Side-chain preferences of a nanobody at the surface of a bacterial cupin

The surface that the binder covers on its target, a bacterial cupin type-2 domain-containing protein, is made of β-strands and their neighbouring loops. It presents a tryptophan among threonines and aliphatic side chains, together with charged groups of both signs. The binder is a nanobody (VHH), which meets this surface through its complementarity-determining regions, CDR1, CDR2 and CDR3.

Target sequence: MGRTGVAEDRHHSFAAASLEEVTAHGGARPILTRRVVGRTDSLNFIDLTVVPSGSDIGVHTHADDNEEIYVVVSGNATMRVDGRTIAVSPGDVVVNRPGGTHGLWNTGDEEVRLVVIEVPRGRAGRTVP

Starting nanobody sequence: QVQLVETGGGLVQTGGSLRLSCKASGRTSDIIVLGWFRQAPGKERDFVAKINVLHGDTTYADSVKGRFTISRDNASNMVYLLMNNLKPEDTAVYYCAALALVETGPGIYRLRMYWGQGTQVTVSS

The two are predicted to dock like this:
Amino acid sequence: MGRTGVAEDRHHSFAAASLEEVTAHGGARPILTRRVVGRTDSLNFIDLTVVPSGSDIGVHTHADDNEEIYVVVSGNATMRVDGRTIAVSPGDVVVNRPGGTHGLWNTGDEEVRLVVIEVPRGRAGRTVP
Amino acid sequence: QVQLVETGGGLVQTGGSLRLSCKASGRTSDIIVLGWFRQAPGKERDFVAKINVLHGDTTYADSVKGRFTISRDNASNMVYLLMNNLKPEDTAVYYCAALALVETGPGIYRLRMYWGQGTQVTVSS
């Protein structure tokens, strides 16, 4: 049975994920991540991400054609969101608006687990002048 | 970029109490964690207590749990260590510490630790 390089399964878990080490957006220490859903009609992607203690996702600016959502599953972290520094904890949802800027640091003692979802902005950007 | 100044050290009898204070100044808005460490003669610097500035959670070394309390006054940029039921083994230089998020290049941020000068606490038998 062949696969095209994007998982076709409908069920994904941190326990089963084959995570890769990545330096995210110029961060100081690497994170572990796996794209479990690739592009669909309604999604750009869903990633499962583990941020070890002391690791980070570097501050970066998104294009204005998408929104990115962080769902904090476990652990506590510090985020920078559009120039504001906030604490995040399990059950929190953080939305990075189109053109927004964010980063994340695991300033705690336990690993942080995130579900990262990126959705395309609707067709509003094709508005006729 | 962050300066920390401790006060409140001194000589105290076993079973006594002291309150250490630390004033943070400079770019205090970038501080994530404030805490206290201590260093006894001939020993390495050991963790005592910390408080997360953003959500207020506290963590203590096992050797001080139930005796020491860390607290903070956001309005004055002060952090405190109330030390009760002091023992001779608590004798040390106590250091205030801050973990801050620092921009080290355009859009590049790193965590940095800043230290105060230390204040002596001596617990006599």
């Amino acid at each position: 049975m062949g696969r095209t390089g994007v998982a076709e399964d409908r069920h994904h878990s941190f326990a089963a994920a084959s995570l890769e080490e990545v330096t995210a957006h110029g961060g100081a220490r690497p994170i572990l991540t796996r794209r479990v859903v690739g592009r669909t009609d309604s999604l750009n992607f869903i990633d499962l991400t583990v941020v070890p203690s002391g690791s980070d996702i570097g501050v970066h600016t998104h294009a204005d054609d998408n929104e990115e959502i962080y769902v904090v599953v476990s652990g506590n972290a510090t985020m920078r969101v559009d120039g504001r520094t906030i604490a995040v904890s399990p059950g929190d949802v953080v939305v990075n608006r189109p053109g927004g800027t964010h980063g994340l640091w695991n300033t705690g003692d336990e690993e942080v687990r995130l579900v990262v979802i990126e959705v395309p902005r609707g067709r509003a950007g094709r508005t006729v002048p | 970029q962050v300066q920390l100044v401790e006060t409140g050290g001194g000589l105290v009898q076993t079973g006594g109490s002291l309150r250490l204070s630390c004033k943070a100044s400079g770019r205090t808005s970038d501080i994530i964690v404030l805490g206290w460490f201590r260093q006894a003669p001939g020993k390495e610097r050991d963790f005592v207590a910390k408080i997360n500035v953003l959500h207020g959670d506290t963590t203590y070394a096992d050797s001080v749990k139930g005796r020491f309390t860390i607290s903070r006054d956001n309005a004055s940029n002060m952090v405190y260590l109330l030390m009760n039921n002091l023992k001779p083994e608590d004798t040390a230089v106590y250091y205030c510490a801050a973990l801050a998020l620092v921009e080290t290049g355009p859009g590049i941020y790193r965590l940095r630790m800043y230290w105060g000068q230390g204040t002596q606490v001596t617990v006599s038998s």

All structures and effects on binding described here are computed predictions, not laboratory measurements. Residues are numbered sequentially along each chain, without an antibody numbering scheme. Each variant is made from, and compared with, the parent sequence, meaning the best design up to that point.

The first variant carries L101Y in CDR3, where the binder's Leu101 rests against Trp105 on a target strand. It is predicted to bind far worse, and the leucine stays. No reliable pose emerges, so the tyrosine's contacts are unknown, but its large, rigid ring may not fit the space beside the tryptophan.

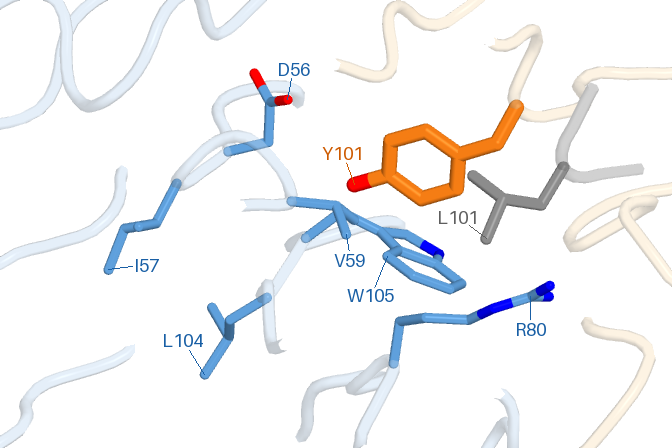
L101Y, with the old side chain in gray, the new one in orange and target residues, including Val59, Arg80 and Trp105, in blue. These views use one predicted model apiece and draw its polar contacts as dashes; the text follows the consensus of the predictions, so the two can differ.

Y109L alters another CDR3 residue, Tyr109, which lies against the target's Val59, Arg80 and Trp105. This variant is predicted to bind far better and becomes the parent sequence. Leu109 keeps the contacts with Val59 and Trp105 but no longer touches Arg80. A plausible reading is that leucine covers the hydrophobic part of the site without crowding the arginine.

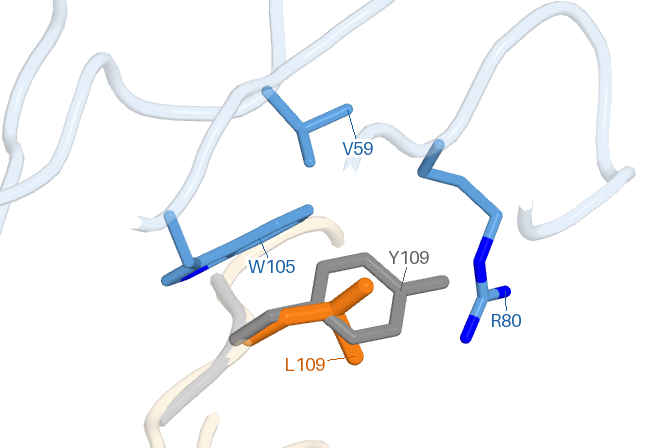
Y109L beside the target's Val59, Arg80 and Trp105.

L111N places an amide where the binder's Leu111 contacts the target's Trp105 and Thr107. Predicted binding is far worse, and the substitution is dropped. The nanobody can no longer be placed with confidence. Because asparagine is close to leucine in size, the likely cause is polarity: burying an amide strips it of water, which is costly unless new hydrogen bonds compensate.

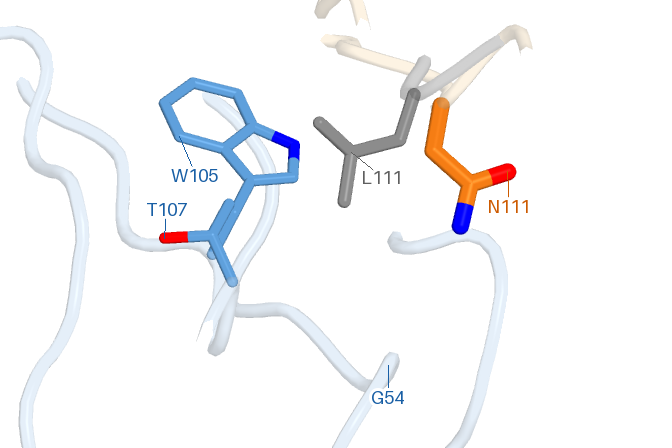
L111N superimposed on the parent's pose, near the target's Gly54, Trp105 and Thr107.

L101G + R110Y changes both Leu101, on the target's Trp105, and Arg110, which lies against the target's Ala28 and donates a hydrogen bond to the backbone of Gly26. The pair is predicted to bind far worse and is not kept. There is no trustworthy pose to inspect. Glycine removes a hydrophobic side chain and tyrosine replaces a flexible, charged one, and either could be responsible.

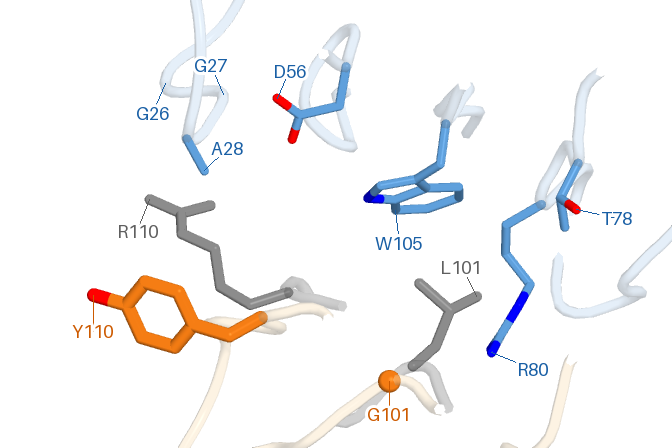
L101G + R110Y superimposed on the parent's pose, with target residues including Gly26, Ala28 and Trp105.

In CDR2, H55N replaces a histidine that touches the target's Ala87. The variant is predicted to bind better, so Asn55 joins Leu109 in the parent sequence. The asparagine still touches Ala87, while the neighbouring binder residue Leu54 gains a contact with the target's Thr85. The smaller side chain may let the loop settle more closely along this strand.

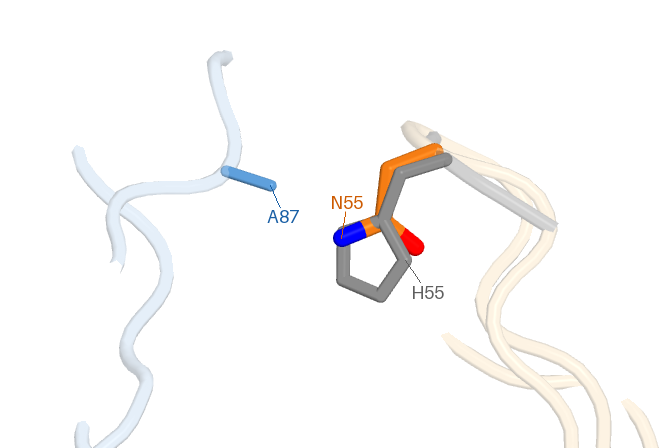
H55N next to the target's Ala87.

L54Y + L101Q replaces two binder leucines: Leu54, which lies along the target's Thr85, Ile86 and Ala87, and Leu101, on Trp105. The prediction is for far worse binding, and both leucines are retained. No dependable complex is obtained. Added bulk at position 54 and added polarity at 101 are both possible causes, which this variant cannot separate.

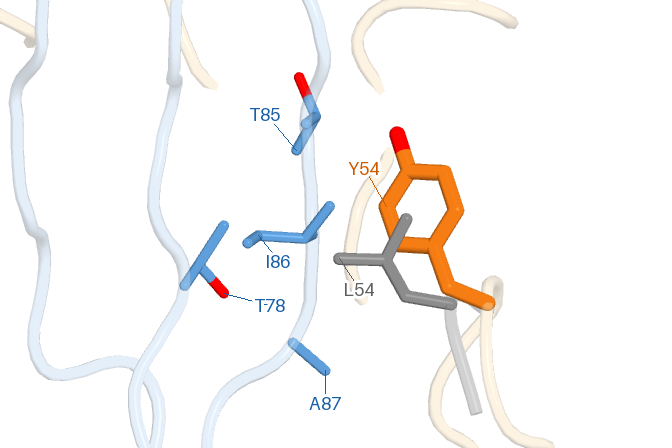
L54Y superimposed on the parent's pose, with the target's Thr78, Thr85, Ile86 and Ala87.

R110L changes only the arginine that meets the target loop at Gly26 and Ala28. It is predicted to bind worse, leaving the parent sequence as it was. Leu110 preserves the contact with Ala28 but cannot donate a side-chain hydrogen bond to Gly26. This suggests that nonpolar contact supplies only part of what arginine contributes.

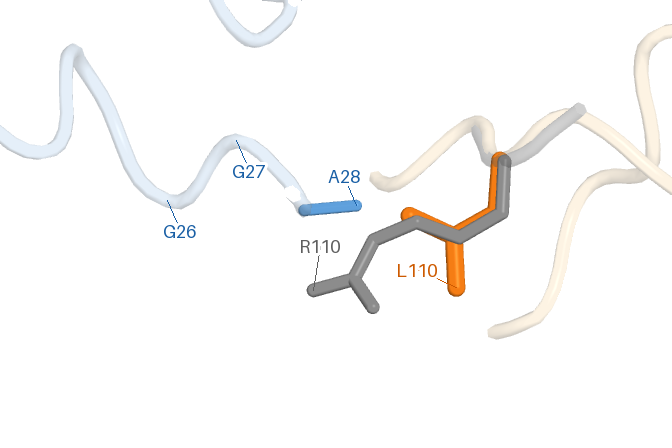
R110L beside the target's Gly26, Gly27 and Ala28.

L109F returns an aromatic ring to the position where Leu109 contacts the target's Val59 and Trp105. The variant is predicted to bind worse and is set aside. Phe109 keeps these contacts and reaches the target's Arg80, as the original tyrosine did, while a salt bridge between the binder's Asp30 and Arg80 is lost. Since both aromatic residues fare worse than leucine, the difficulty probably lies in the ring's bulk near the arginine, more than in tyrosine's hydroxyl.

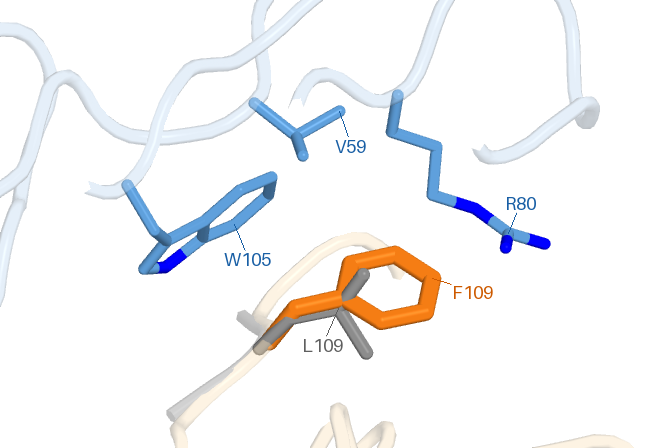
L109F among the target's Val59, Arg80 and Trp105.

L101T puts a shorter, β-branched residue in place of the leucine on the target's Trp105. Binding is predicted to be worse, and Leu101 remains. Thr101 still touches Trp105, but other binder residues shift: Leu109 now contacts the target's Arg80, Asp30 loses its salt bridge to that arginine, and Leu111 leaves the target's Thr107. Leu101 may therefore help to position its neighbours as well as covering the tryptophan.

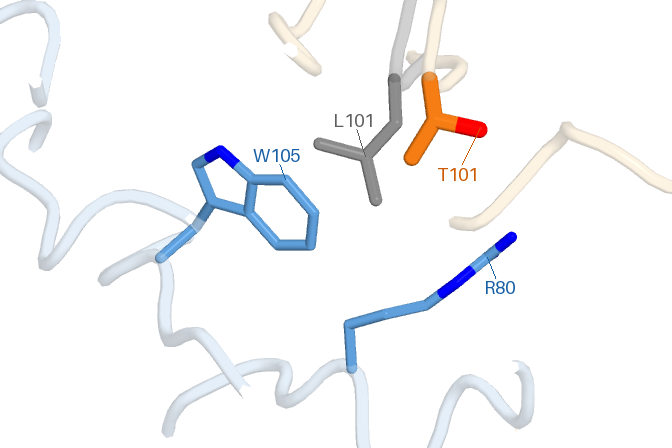
L101T with the target's Arg80 and Trp105.

G107S adds a small side chain to the binder's Gly107, which only grazes the target's Val59. Predicted binding is essentially unchanged, and the parent sequence keeps its glycine. Ser107 is just as marginal a neighbour of Val59, consistent with a position at the rim of the interface.

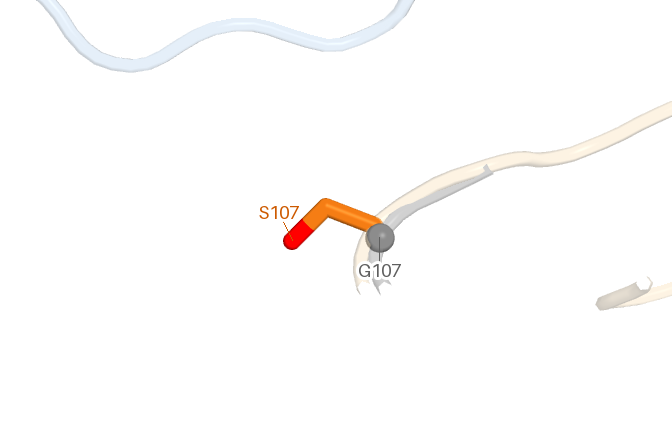
G107S, with no target residue near enough to be drawn.

I32T + L111V alters Ile32 of CDR1, which contacts the target's Thr78 and Thr107, along with Leu111, on Trp105 and Thr107. This combination is predicted to bind far worse and is discarded. Its pose is too uncertain to interpret. Both substitutions shorten side chains around Thr107 and might leave it poorly covered, although their separate effects are unknown.

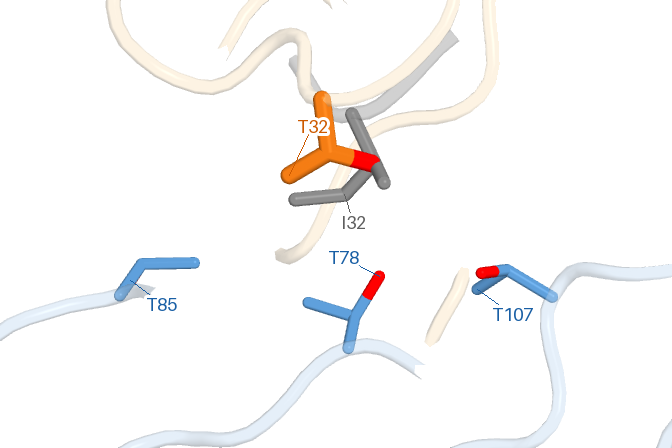
I32T near the target's Thr78, Thr85 and Thr107.

V53S + T59K lies in CDR2, where Val53 has no consistent contact with the target and Thr59 just brushes the target's Asp109. The variant is predicted to bind better, and both substitutions pass into the parent sequence. Ser53 likewise finds no lasting partner, whereas Lys59 lies against Asp109 and forms a salt bridge with it, as the binder's Lys50 already does. The new charge pair is the likelier explanation, but neither substitution is examined alone.

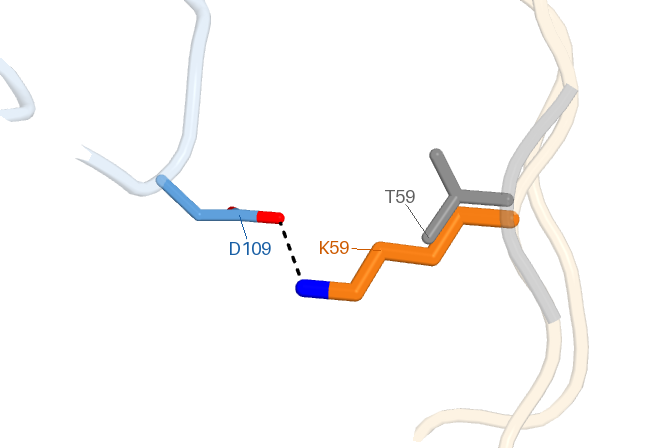
T59K beside the target's Asp109.

R110G removes the side chain that contacts the target's Ala28 and hydrogen-bonds to Gly26. The result is predicted to bind far worse, so the arginine is kept. Gly110 makes no persistent contact with the target. Leucine, which retained the Ala28 contact, carried a milder penalty, suggesting that packing and hydrogen bonding both matter; glycine may also loosen CDR3.

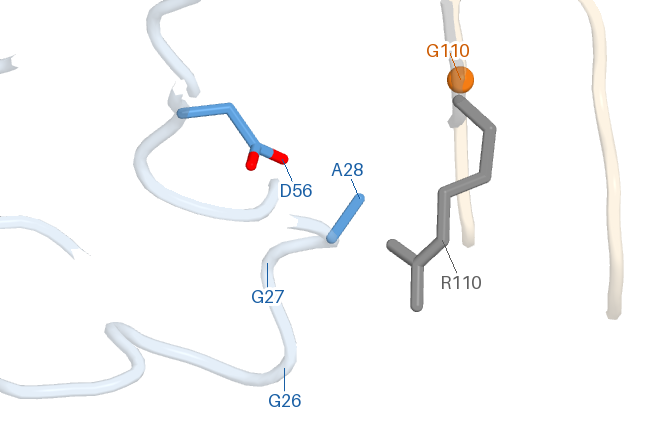
R110G with the target's Gly26, Gly27, Ala28 and Asp56.

I32F + L111F introduces rings at Ile32, on the target's Thr78 and Thr107, and at Leu111, on Trp105 and Thr107. Far worse binding is predicted, and neither is carried forward. No convincing placement of the nanobody is found. With both the smaller and the larger pair disfavoured, the fit around Thr107 appears to be close, though one position could dominate both results.

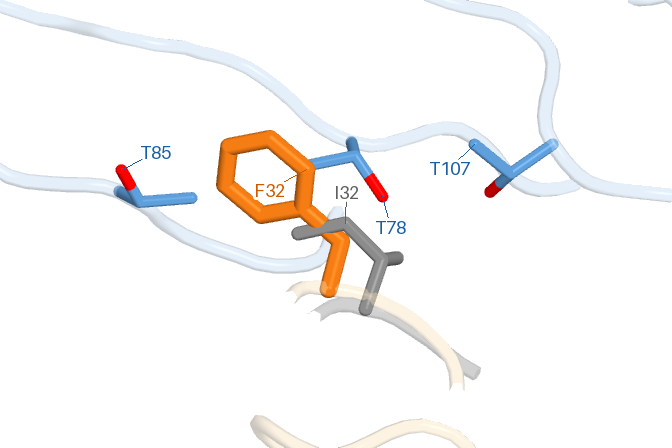
I32F near the target's Thr78, Thr85 and Thr107.

S29D + R110G combines a change at the binder's Ser29, which has no regular target partner, with removal of the arginine that meets Gly26 and Ala28. The variant is predicted to bind far worse and is not adopted. Asp29 makes no stable contact, and Gly110 only skims the target's Trp105. R110G alone already causes a large predicted loss, so there is little to conclude about Asp29 except that it does not compensate.

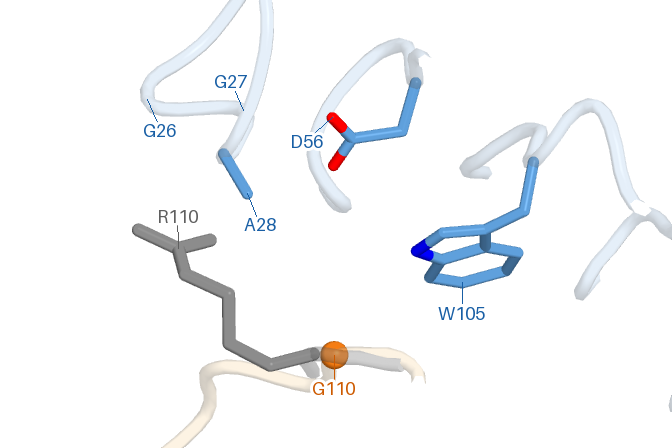
R110G with target residues including Gly26, Ala28 and Trp105.

N55L exchanges the asparagine on the target's Ala87 for a nonpolar residue of similar size. It is predicted to bind worse, and Asn55 stays. Leu55 touches the target's Asn76 as well as Ala87, but the binder's Leu54 loses Thr85 and its Leu109 comes against Arg80. Of histidine, leucine and asparagine, only the last accompanies the contact between Leu54 and Thr85, so position 55 may matter chiefly through how it seats the loop.

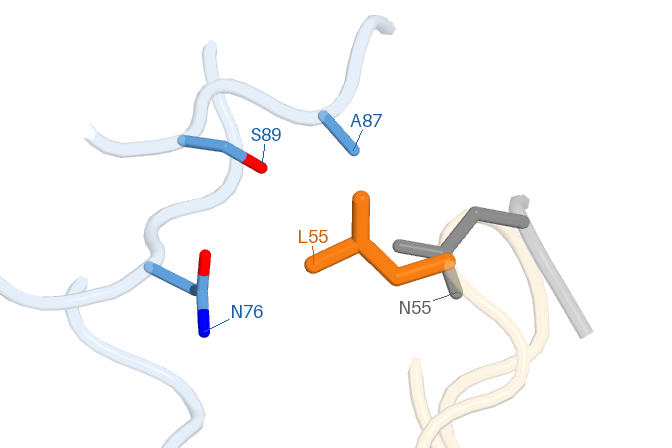
N55L beside the target's Asn76, Ala87 and Ser89.

L101K introduces a positive charge where Leu101 lies on the target's Trp105. This variant is predicted to bind far worse, and the parent sequence stands. It yields no reliable pose. A lysine here would probably be partly buried and close to the target's Arg80, both unfavourable for a cation.

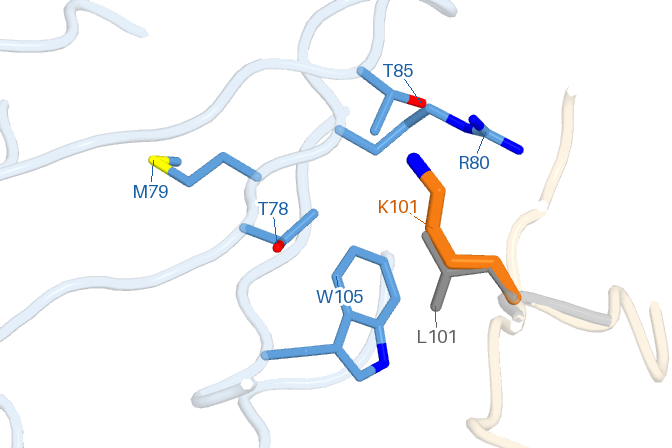
L101K superimposed on the parent's pose, with target residues including Thr78, Arg80 and Trp105.

D30E lengthens the CDR1 aspartate that forms a salt bridge with the target's Arg80. The variant is predicted to bind about as well as the parent sequence, which keeps Asp30. Glu30 makes the same salt bridge, suggesting that this pairing tolerates a small difference in reach.

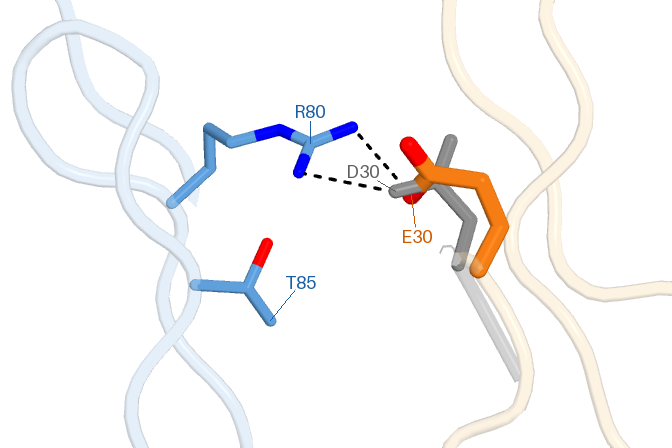
D30E with the target's Arg80 and Thr85.

The best design overall carries V53S + H55N + T59K + Y109L. It is predicted to bind far better than the starting nanobody, although its interface is modelled with only moderate confidence.

Final nanobody sequence: QVQLVETGGGLVQTGGSLRLSCKASGRTSDIIVLGWFRQAPGKERDFVAKINSLNGDTKYADSVKGRFTISRDNASNMVYLLMNNLKPEDTAVYYCAALALVETGPGILRLRMYWGQGTQVTVSS

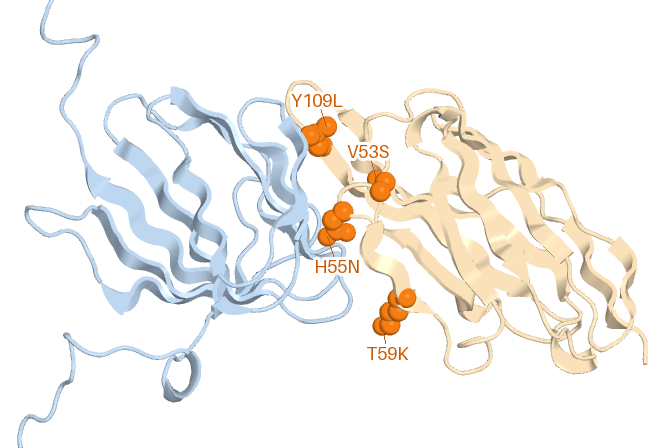
The whole final complex, with the target in pale blue, the binder in pale orange and the side chains that differ from the start as orange spheres.

Against this target, the predictions favour a core of medium-sized aliphatic side chains. The binder's Leu101, Leu109 and Leu111 gather on the target's Trp105, while Ile32, Leu99 and Leu111 cover Thr107. The evidence for leucine is broadest at position 101, where aromatic, shorter and charged replacements all fare worse. At 109 leucine is preferred to rings that reach the target's Arg80, and at 111 to an amide of similar size. Support for Ile32 comes only from paired substitutions, and Leu99 is never varied.

Around this core, the predictions favour polar residues matched to the target: an acid of either length at binder position 30 facing Arg80, arginine at 110 for the loop bearing Gly26 and Ala28, and probably lysine at 59 joining Lys50 on Asp109. Asparagine is preferred at 55, where it accompanies fuller contact between the binder's Leu54 and the target strand from Thr85 to Ala87. The changes to avoid, on these predictions, are added bulk or polarity beside Trp105, shrinking or enlarging positions 32 and 111 together, and loss of the binder's Arg110 side chain.